Side-chain changes at a nanobody interface with a phosphatase-like domain

The binder covered a surface of helices and loops where hydrophobic side chains lay beside polar and charged ones. This surface belonged to a Rhodobacterales target, the beta-lactamase hydrolase-like protein phosphatase-like domain-containing protein.

Target sequence, possibly a single domain: MEIRRITPDYAVTPQIAPDDVPVIAEQGFRTVICNRPDAEIPTELSAQVIRAAVESAGLRFVENPVTHSTMTPERIAAQAAAMAEAPVLAYCASGTRSSVLWALMQAGRMKTDEILAATARGRL

Starting nanobody: EVQLVESGGGLVQPGRSLTLSCAASGFSVSRAFTGWYRQAPGKQRELVAAIFAGSPLYADSVKGRFTISRDNAKNSIYLQMNSLRPEDTALYYCAAREWDGRETYWGQGTQVTVSS

The predicted pose of the binder on its target:
């Protein structure tokens, strides 16, 4: 499991497994976001399976699936709403979509150079 | 085989314009995050402009002067650079990462030199 921190309150990672959840909890994350649609996820790692592990560890789980064509204002707003219980760990296949969602959340709130520096730390 | 091939660099006077082109092969730019980076001698490589989910983002130093665009039919991305300044002198790289990819593809770079 490769956690890439964008800010102290937001990190991204590739696909996680149930066995990763204790480590996620120990690192102080409060919310886990799945940005992967179930159609691209093997059944043993489905959002439902991961949710069960995350909630059993006392953490919040949010499903906000996106593809290259579905990062709509509504999905961006949903990602931003999940920050209510930070720190947040968001995952997709590689962490790349989760990083782009964060950058889009900052539109109009943060200078572009700061957004780009933060996403570079997350290896976008 | 993935390739990114930049072109359009050159020597220009301050205040002039250049258009950089990047032809991609081996993947679709429509299914990738794409951008332009630059590296001046003795400095770290920095992002200049990117297209995130159809929305362009620009470094503060180039806002209002540079425009990134994408042509999906030609599988290419472009950087229109207006009102060029000596501090824009750098090697400019095209970069792309597929939506599910973990690896950033890089071109060879094209030199832009802005001097009197």
């Amino acid at each position: 499991m490769e956690i890439r921190r964008i800010t102290p309150d937001y990190a991204v990672t590739p696909q996680i497994a149930p066995d990763d959840v204790p480590v996620i909890a120990e690192q102080g994350f409060r919310t886990v976001i799945c940005n992967r649609p179930d159609a691209e996820i093997p059944t043993e790692l489905s959002a439902q399976v991961i949710r069960a592990a995350v909630e059993s560890a006392g953490l919040r789980f949010v499903e906000n699936p996106v593809t290259h064509s579905t990062m709509t204002p509504e999905r961006i707003a949903a990602q931003a709403a999940a920050m209510a219980e930070a720190p947040v760990l968001a995952y997709c296949a590689s962490g790349t979509r989760s990083s782009v969602l964060w950058a889009l959340m900052q539109a109009g709130r943060m200078k572009t150079d700061e957004i780009l520096a933060a996403t570079a730390r997350g290896r976008l | 085989e993935v390739q990114l091939v930049e072109s359009g660099g050159g020597l220009v006077q301050p205040g002039r314009s250049l258009t950089l082109s990047c032809a991609a092969s081996g993947f679709s730019v429509s299914r990738a995050f794409t951008g332009w980076y630059r590296q001046a001698p003795g400095k770290q490589r920095e992002l200049v402009a990117a297209i995130f989910a159809g929305s362009p983002l620009y470094a503060d130093s180039v806002k209002g002067r540079f425009t990134i665009s994408r042509d999906n039919a030609k599988n290419s991305i472009y950087l229109q650079m207006n009102s060029l300044r000596p501090e824009d002198t750098a090697l400019y790289y095209c970069a792309a990462r597929e939506w599910d990819g973990r690896e950033t593809y890089w071109g060879q770079g094209t030199q832009v030199t802005v001097s009197s």

All structures and outcomes were computed, so they are plausible estimates rather than measurements. Numbering runs sequentially along each chain, not by an antibody scheme.

Trial 1 made V29S+R31G+A53S in CDR1 and CDR2. Binder R31 had rested against target H68 and A53 against target M71, while V29 had no lasting contact. The variant came out far ahead in the prediction and became the running best. S29 and G31 made no stable contacts, and S53 only grazed the target. Binder F33 left target T96 and V100 for L124, binder F52 traded target V100 for L116, and binder Y37 hydrogen-bonded to the target L124 backbone. Removing the bulky arginine may have let the binder settle differently, though no change was isolated.

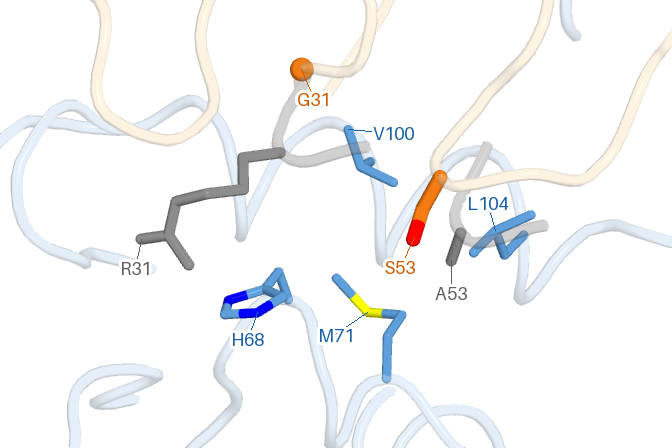
A53S and R31G near target H68 and M71, with old side chains gray, new ones orange and target residues blue. The close-ups each come from a single predicted structure, whose polar contacts are dashed; the text counts only contacts that most of the models share.

Trial 2 added S28T+F52I+R97Q to that design. S28 had no regular partner, F52 lay among target A103, L104, L116, T119 and L124, and binder R97 hydrogen-bonded to target T96 and the R123 backbone. The variant ranked far lower and could not be placed reliably. Losing the broad aromatic ring, the arginine's hydrogen bonds or both could explain this.

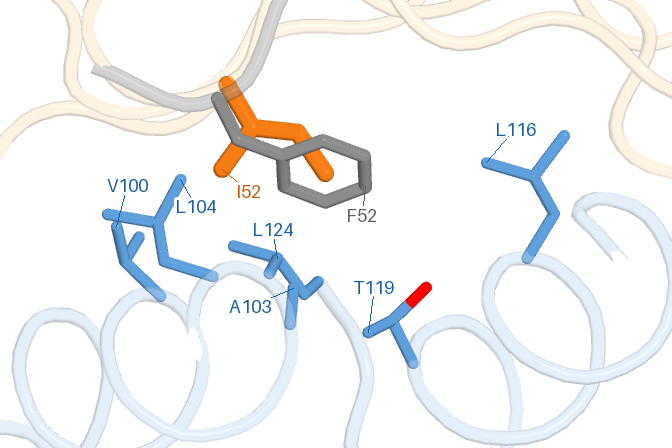
F52I among target A103, L116, T119 and L124.

In trial 3, A32I+S53V+A59I enlarged three lightly engaged residues: A32 near target T96 and V100, S53 near target M71, V100 and L104, and A59 near target T112, D113 and L116. The modelled interaction got much weaker, with no dependable binding position. These sites may have lacked room for branched side chains.

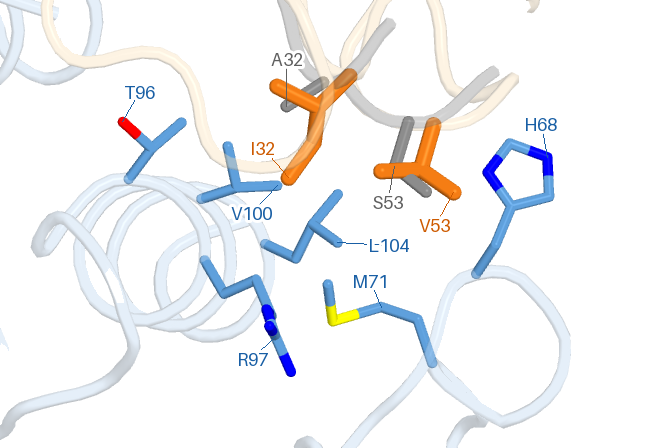
A32I and S53V near target M71, T96 and V100.

Trial 4 made D100L+R102F+T104A in CDR3. Binder D100 had formed a salt bridge with target R97, R102 lay against target P14 and S94, and T104 brushed target R123 and L124. The design came out far behind in the prediction, its placement uncertain. Hydrophobic replacements probably suited this largely polar patch poorly.

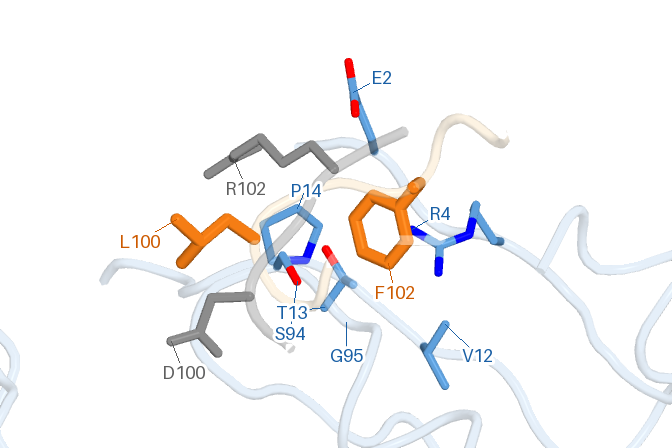
R102F and D100L near target P14 and S94, overlaid on the earlier design's pose.

Trial 5, A32R+R97K, altered the alanine beside target V100 and the arginine bonded to target T96 and R123. It ranked far lower, and no convincing complex emerged. Lysine keeps the charge but lacks arginine's reach and forked hydrogen-bonding group, which may have mattered, as may crowding at position 32.

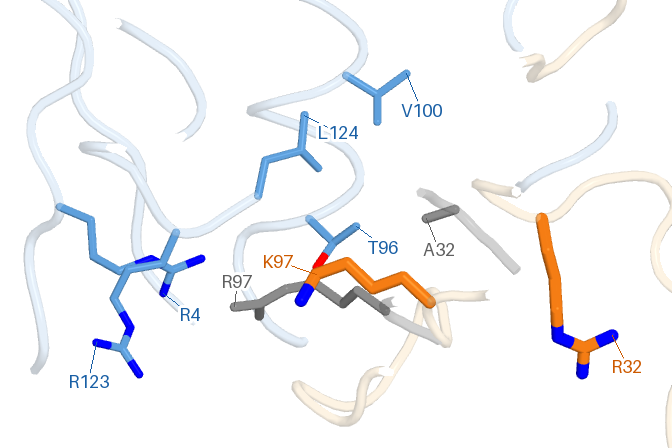
R97K and A32R near target T96, V100 and R123.

Trial 6 introduced A59L+R102Y+T104P. Binder A59 and T104 had made only glancing contacts, while R102 met target P14 and S94. The changes were expected to reduce affinity. L59 pressed against target D113 and L116, and Y102 kept the arginine's partners, but hydrogen bonds from binder Y37 to target L124 and binder D100 to target S94 disappeared. Proline may have distorted CDR3.

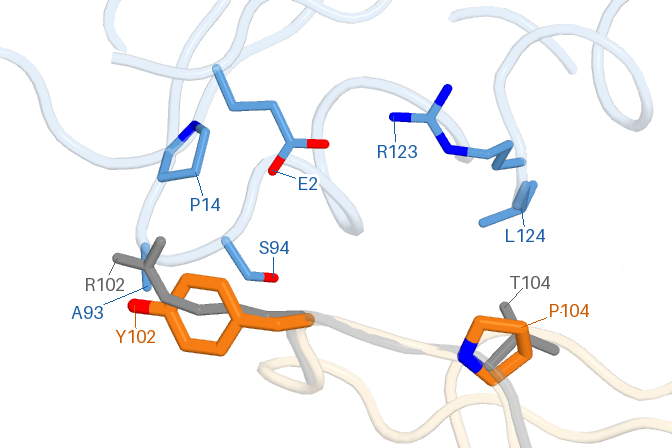
R102Y and T104P near target P14, S94 and R123.

Trial 7 tested S55I+R97D+T104Y. Binder S55 had skimmed target L104, T104 had skimmed the target's last two residues, and R97 had linked target T96, R123 and L124. The modelled interaction became far weaker. I55 sat against target L104 and D97 still bonded to target T96, but binder positions 37, 52 and 97 all lost their hold on target L124. The short aspartate probably could not span the site.

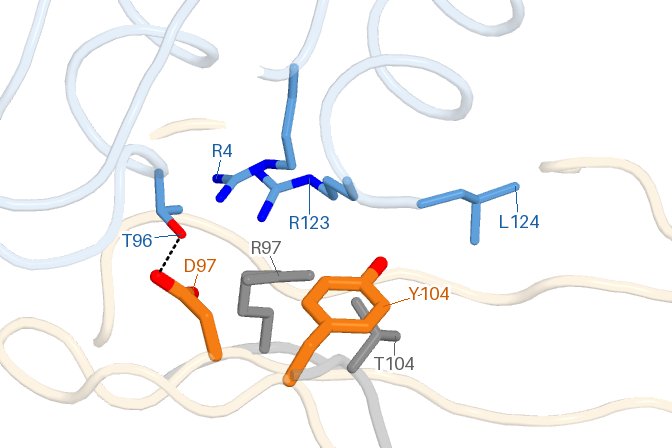
R97D and T104Y near target T96, R123 and L124.

Trial 8 made A32F+R97M+D100I, replacing the alanine near target V100, the arginine bonded to target T96 and the aspartate paired with target R97. It fell far behind in the prediction, without a trustworthy pose. None of the new side chains could reproduce those polar links, a likely cost.

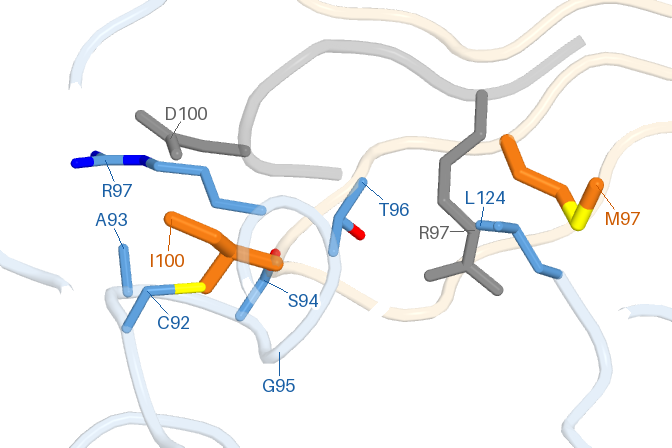
R97M and D100I near target S94, T96 and R97, overlaid on the earlier design's pose.

In trial 9, W99L+D100N changed a tryptophan lying against target H68, M71 and R97, along with the neighbouring salt-bridging aspartate. A large reduction in affinity was predicted, and the binder's position was unresolved. Leucine offers less surface and asparagine no charge, so either could have loosened CDR3.

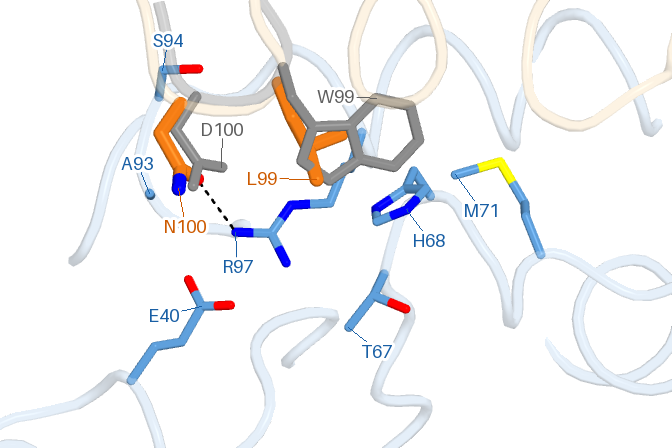
W99L and D100N near target H68, M71 and R97.

Trial 10 made G31R+G54D+S55N. Neither glycine had a persistent contact, and S55 lightly touched target L104. The variant ranked much lower. R31 returned to target H68, D54 grazed target S69, and N55 met target L104 and bonded to the M71 backbone. However, the contacts that binder F33, Y37 and F52 had gained in trial 1 vanished, suggesting that the arginine drew the binder back toward its starting position.

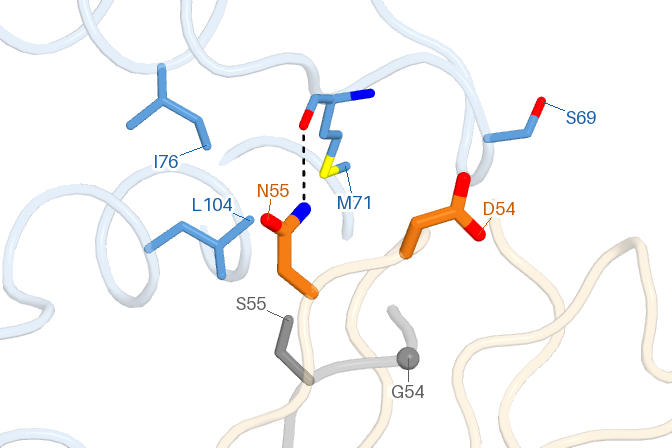
S55N and G54D near target S69, M71 and L104.

Trial 11, G54D+S55L, again changed the free glycine and the serine beside target L104. It ranked far higher and became the running best. L55 packed against target L104 and binder W99 gained target V100, although binder D100 lost target A93. D54 had no stable partner. The leucine pairing plausibly helped by burying hydrophobic surface, but it was not tested alone.

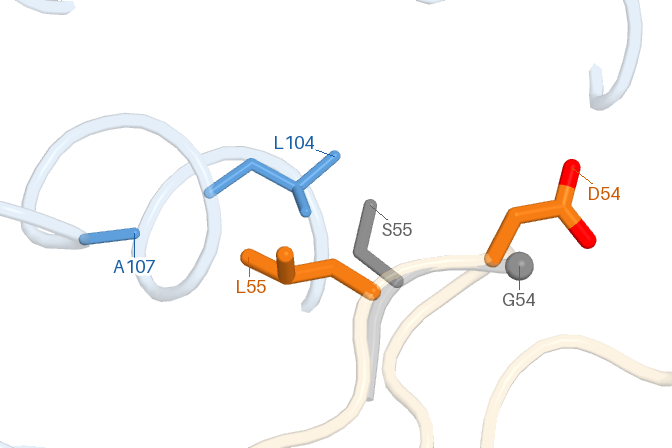
S55L and G54D near target L104 and A107.

Trial 12 added A50V+D100W to this new running best. Binder A50 had just reached target L116, and D100 held its salt bridge to target R97. The modelled interaction weakened greatly, leaving no reliable arrangement. Tryptophan removed the charge pairing and may also have been too large.

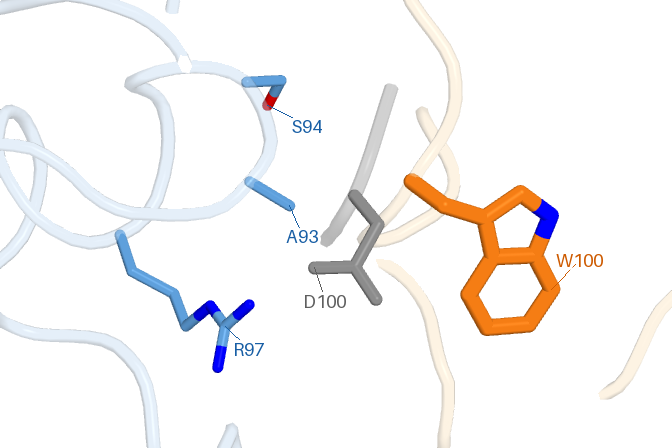
D100W near target A93, S94 and R97.

Trial 13 made L57H+T104V, where binder L57 had leaned on target T112 and I115, and T104 on target L124. The pair came out far behind in the prediction and could not be positioned with confidence. Polar histidine may have been a poor partner for target I115, though the valine could also have contributed.

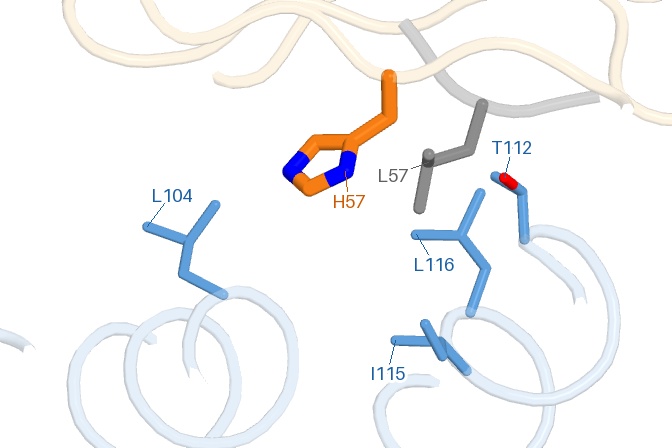
L57H near target T112, I115 and L116.

Trial 14 tested R97E+R102S+T104L. Binder R97 had bonded to target T96 and R123, R102 touched target P14 and S94, and T104 touched target L124. Affinity was expected to drop sharply, and the pose was uncertain. Removing both arginines probably deprived CDR3 of support on two sides.

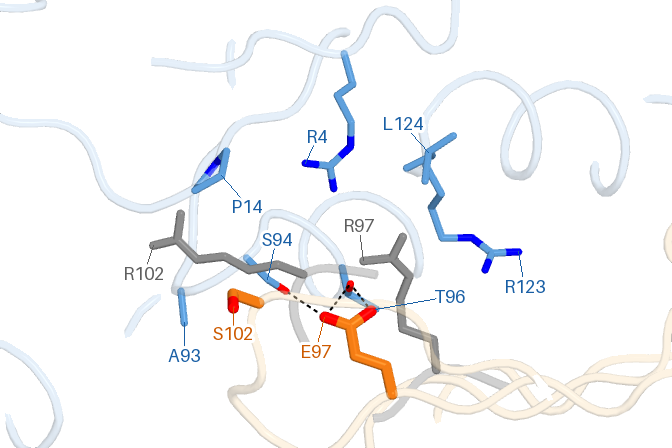
R97E and R102S near target P14, T96 and R123.

In trial 15, S53Y+G101T replaced a serine grazing target V100 and L104 and a glycine whose backbone bonded to target S94 and T96. The design ranked far lower. Y53 engaged target H68, M71 and L104, and T101 kept the backbone bonds, but binder R97 and D100 lost their hydrogen bonds to target T96 and S94, respectively. The added bulk may have displaced CDR3.

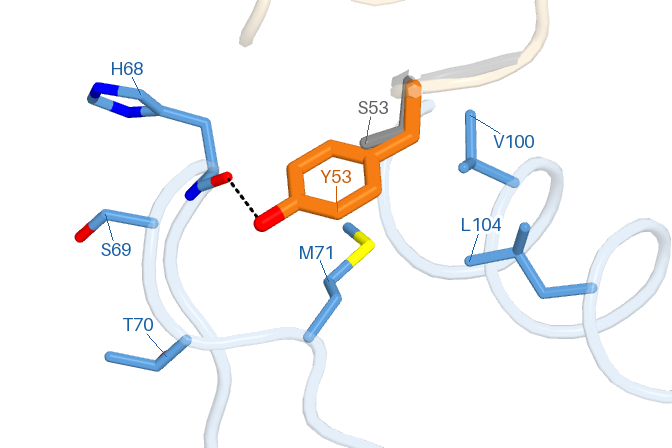
S53Y near target H68, M71 and L104.

Trial 16 made F52W+L55E. Binder F52 had nestled among target A103, L116, T119 and L124, and L55 against target L104. The modelled interaction was much weaker, with no well-defined placement. Tryptophan may have overfilled the site, and glutamate would put a charge beside a hydrophobic partner.

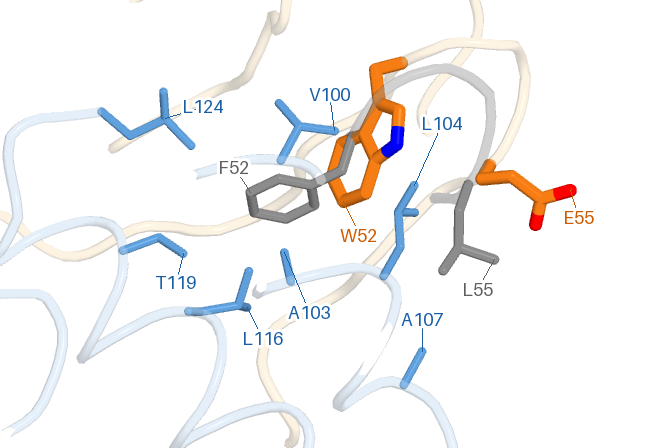
F52W and L55E near target A103, L104 and L116, overlaid on the earlier design's pose.

Trial 17, F52I+R97E, changed that same phenylalanine and the arginine spanning target T96, R123 and L124. It came out far behind in the prediction. I52 reached only target V100 and A103, while E97 formed a salt bridge with target R123 but lost T96 and L124. The new charge pair apparently could not offset the lost packing and hydrogen bonds.

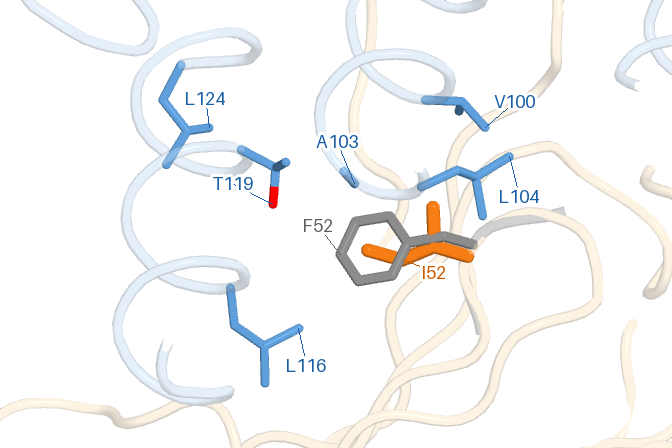
F52I among target V100, A103, L116 and L124.

Trial 18 made A32V+R102Y, where binder A32 had brushed target T96 and V100, and R102 lay on target P14 and S94. The variant ranked lower. V32 had no lasting contact, while Y102 kept both partners and bonded to the target A93 backbone. Backbone bonds from binder D100 to target S94 and binder G101 to target T96 were lost, which may have outweighed that gain.

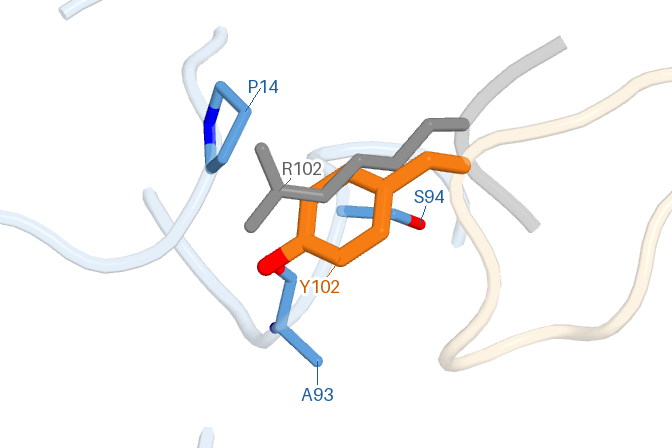
R102Y near target P14, A93 and S94.

The overall best was the trial 11 design, carrying V29S+R31G+A53S+G54D+S55L. It ranked far above the start, with a confidently predicted interface.

Final sequence: EVQLVESGGGLVQPGRSLTLSCAASGFSSSGAFTGWYRQAPGKQRELVAAIFSDLPLYADSVKGRFTISRDNAKNSIYLQMNSLRPEDTALYYCAAREWDGRETYWGQGTQVTVSS

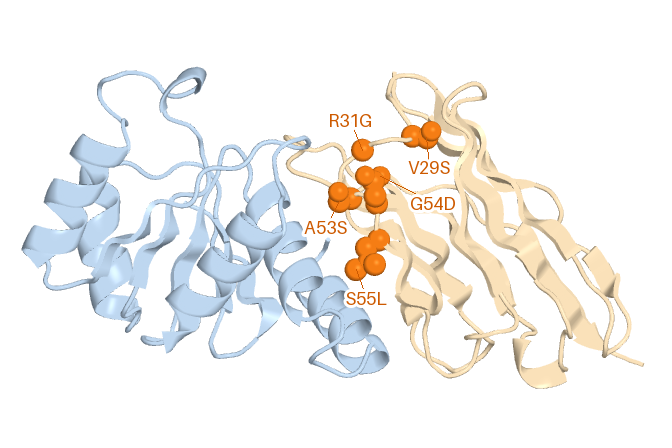
The final complex, with the target pale blue, the binder pale orange and side chains that differ from the start as orange spheres.

For this target, the predictions favored hydrophobic packing on the helices: phenylalanine at binder position 52 against target A103, L116 and T119, and leucines at 47, 55 and 57 against target L116, L104 and I115, respectively. Binder F33, Y37, F52, R97 and T104 surrounded target L124. In CDR3, they favored arginine at 97 to bond with target T96 and R123, tryptophan at 99 over target H68 and M71, aspartate at 100 to pair with target R97, and glycine at 101 and arginine at 102 beside target S94. They also favored small residues at binder positions 31, 32 and 53. Because changes came in groups, these preferences remain inferences. They point to avoiding bulk at those small positions, resizing of F52, polar residues at 55 or 57, and new contacts made at the expense of CDR3 hydrogen bonds or the hold on target L124.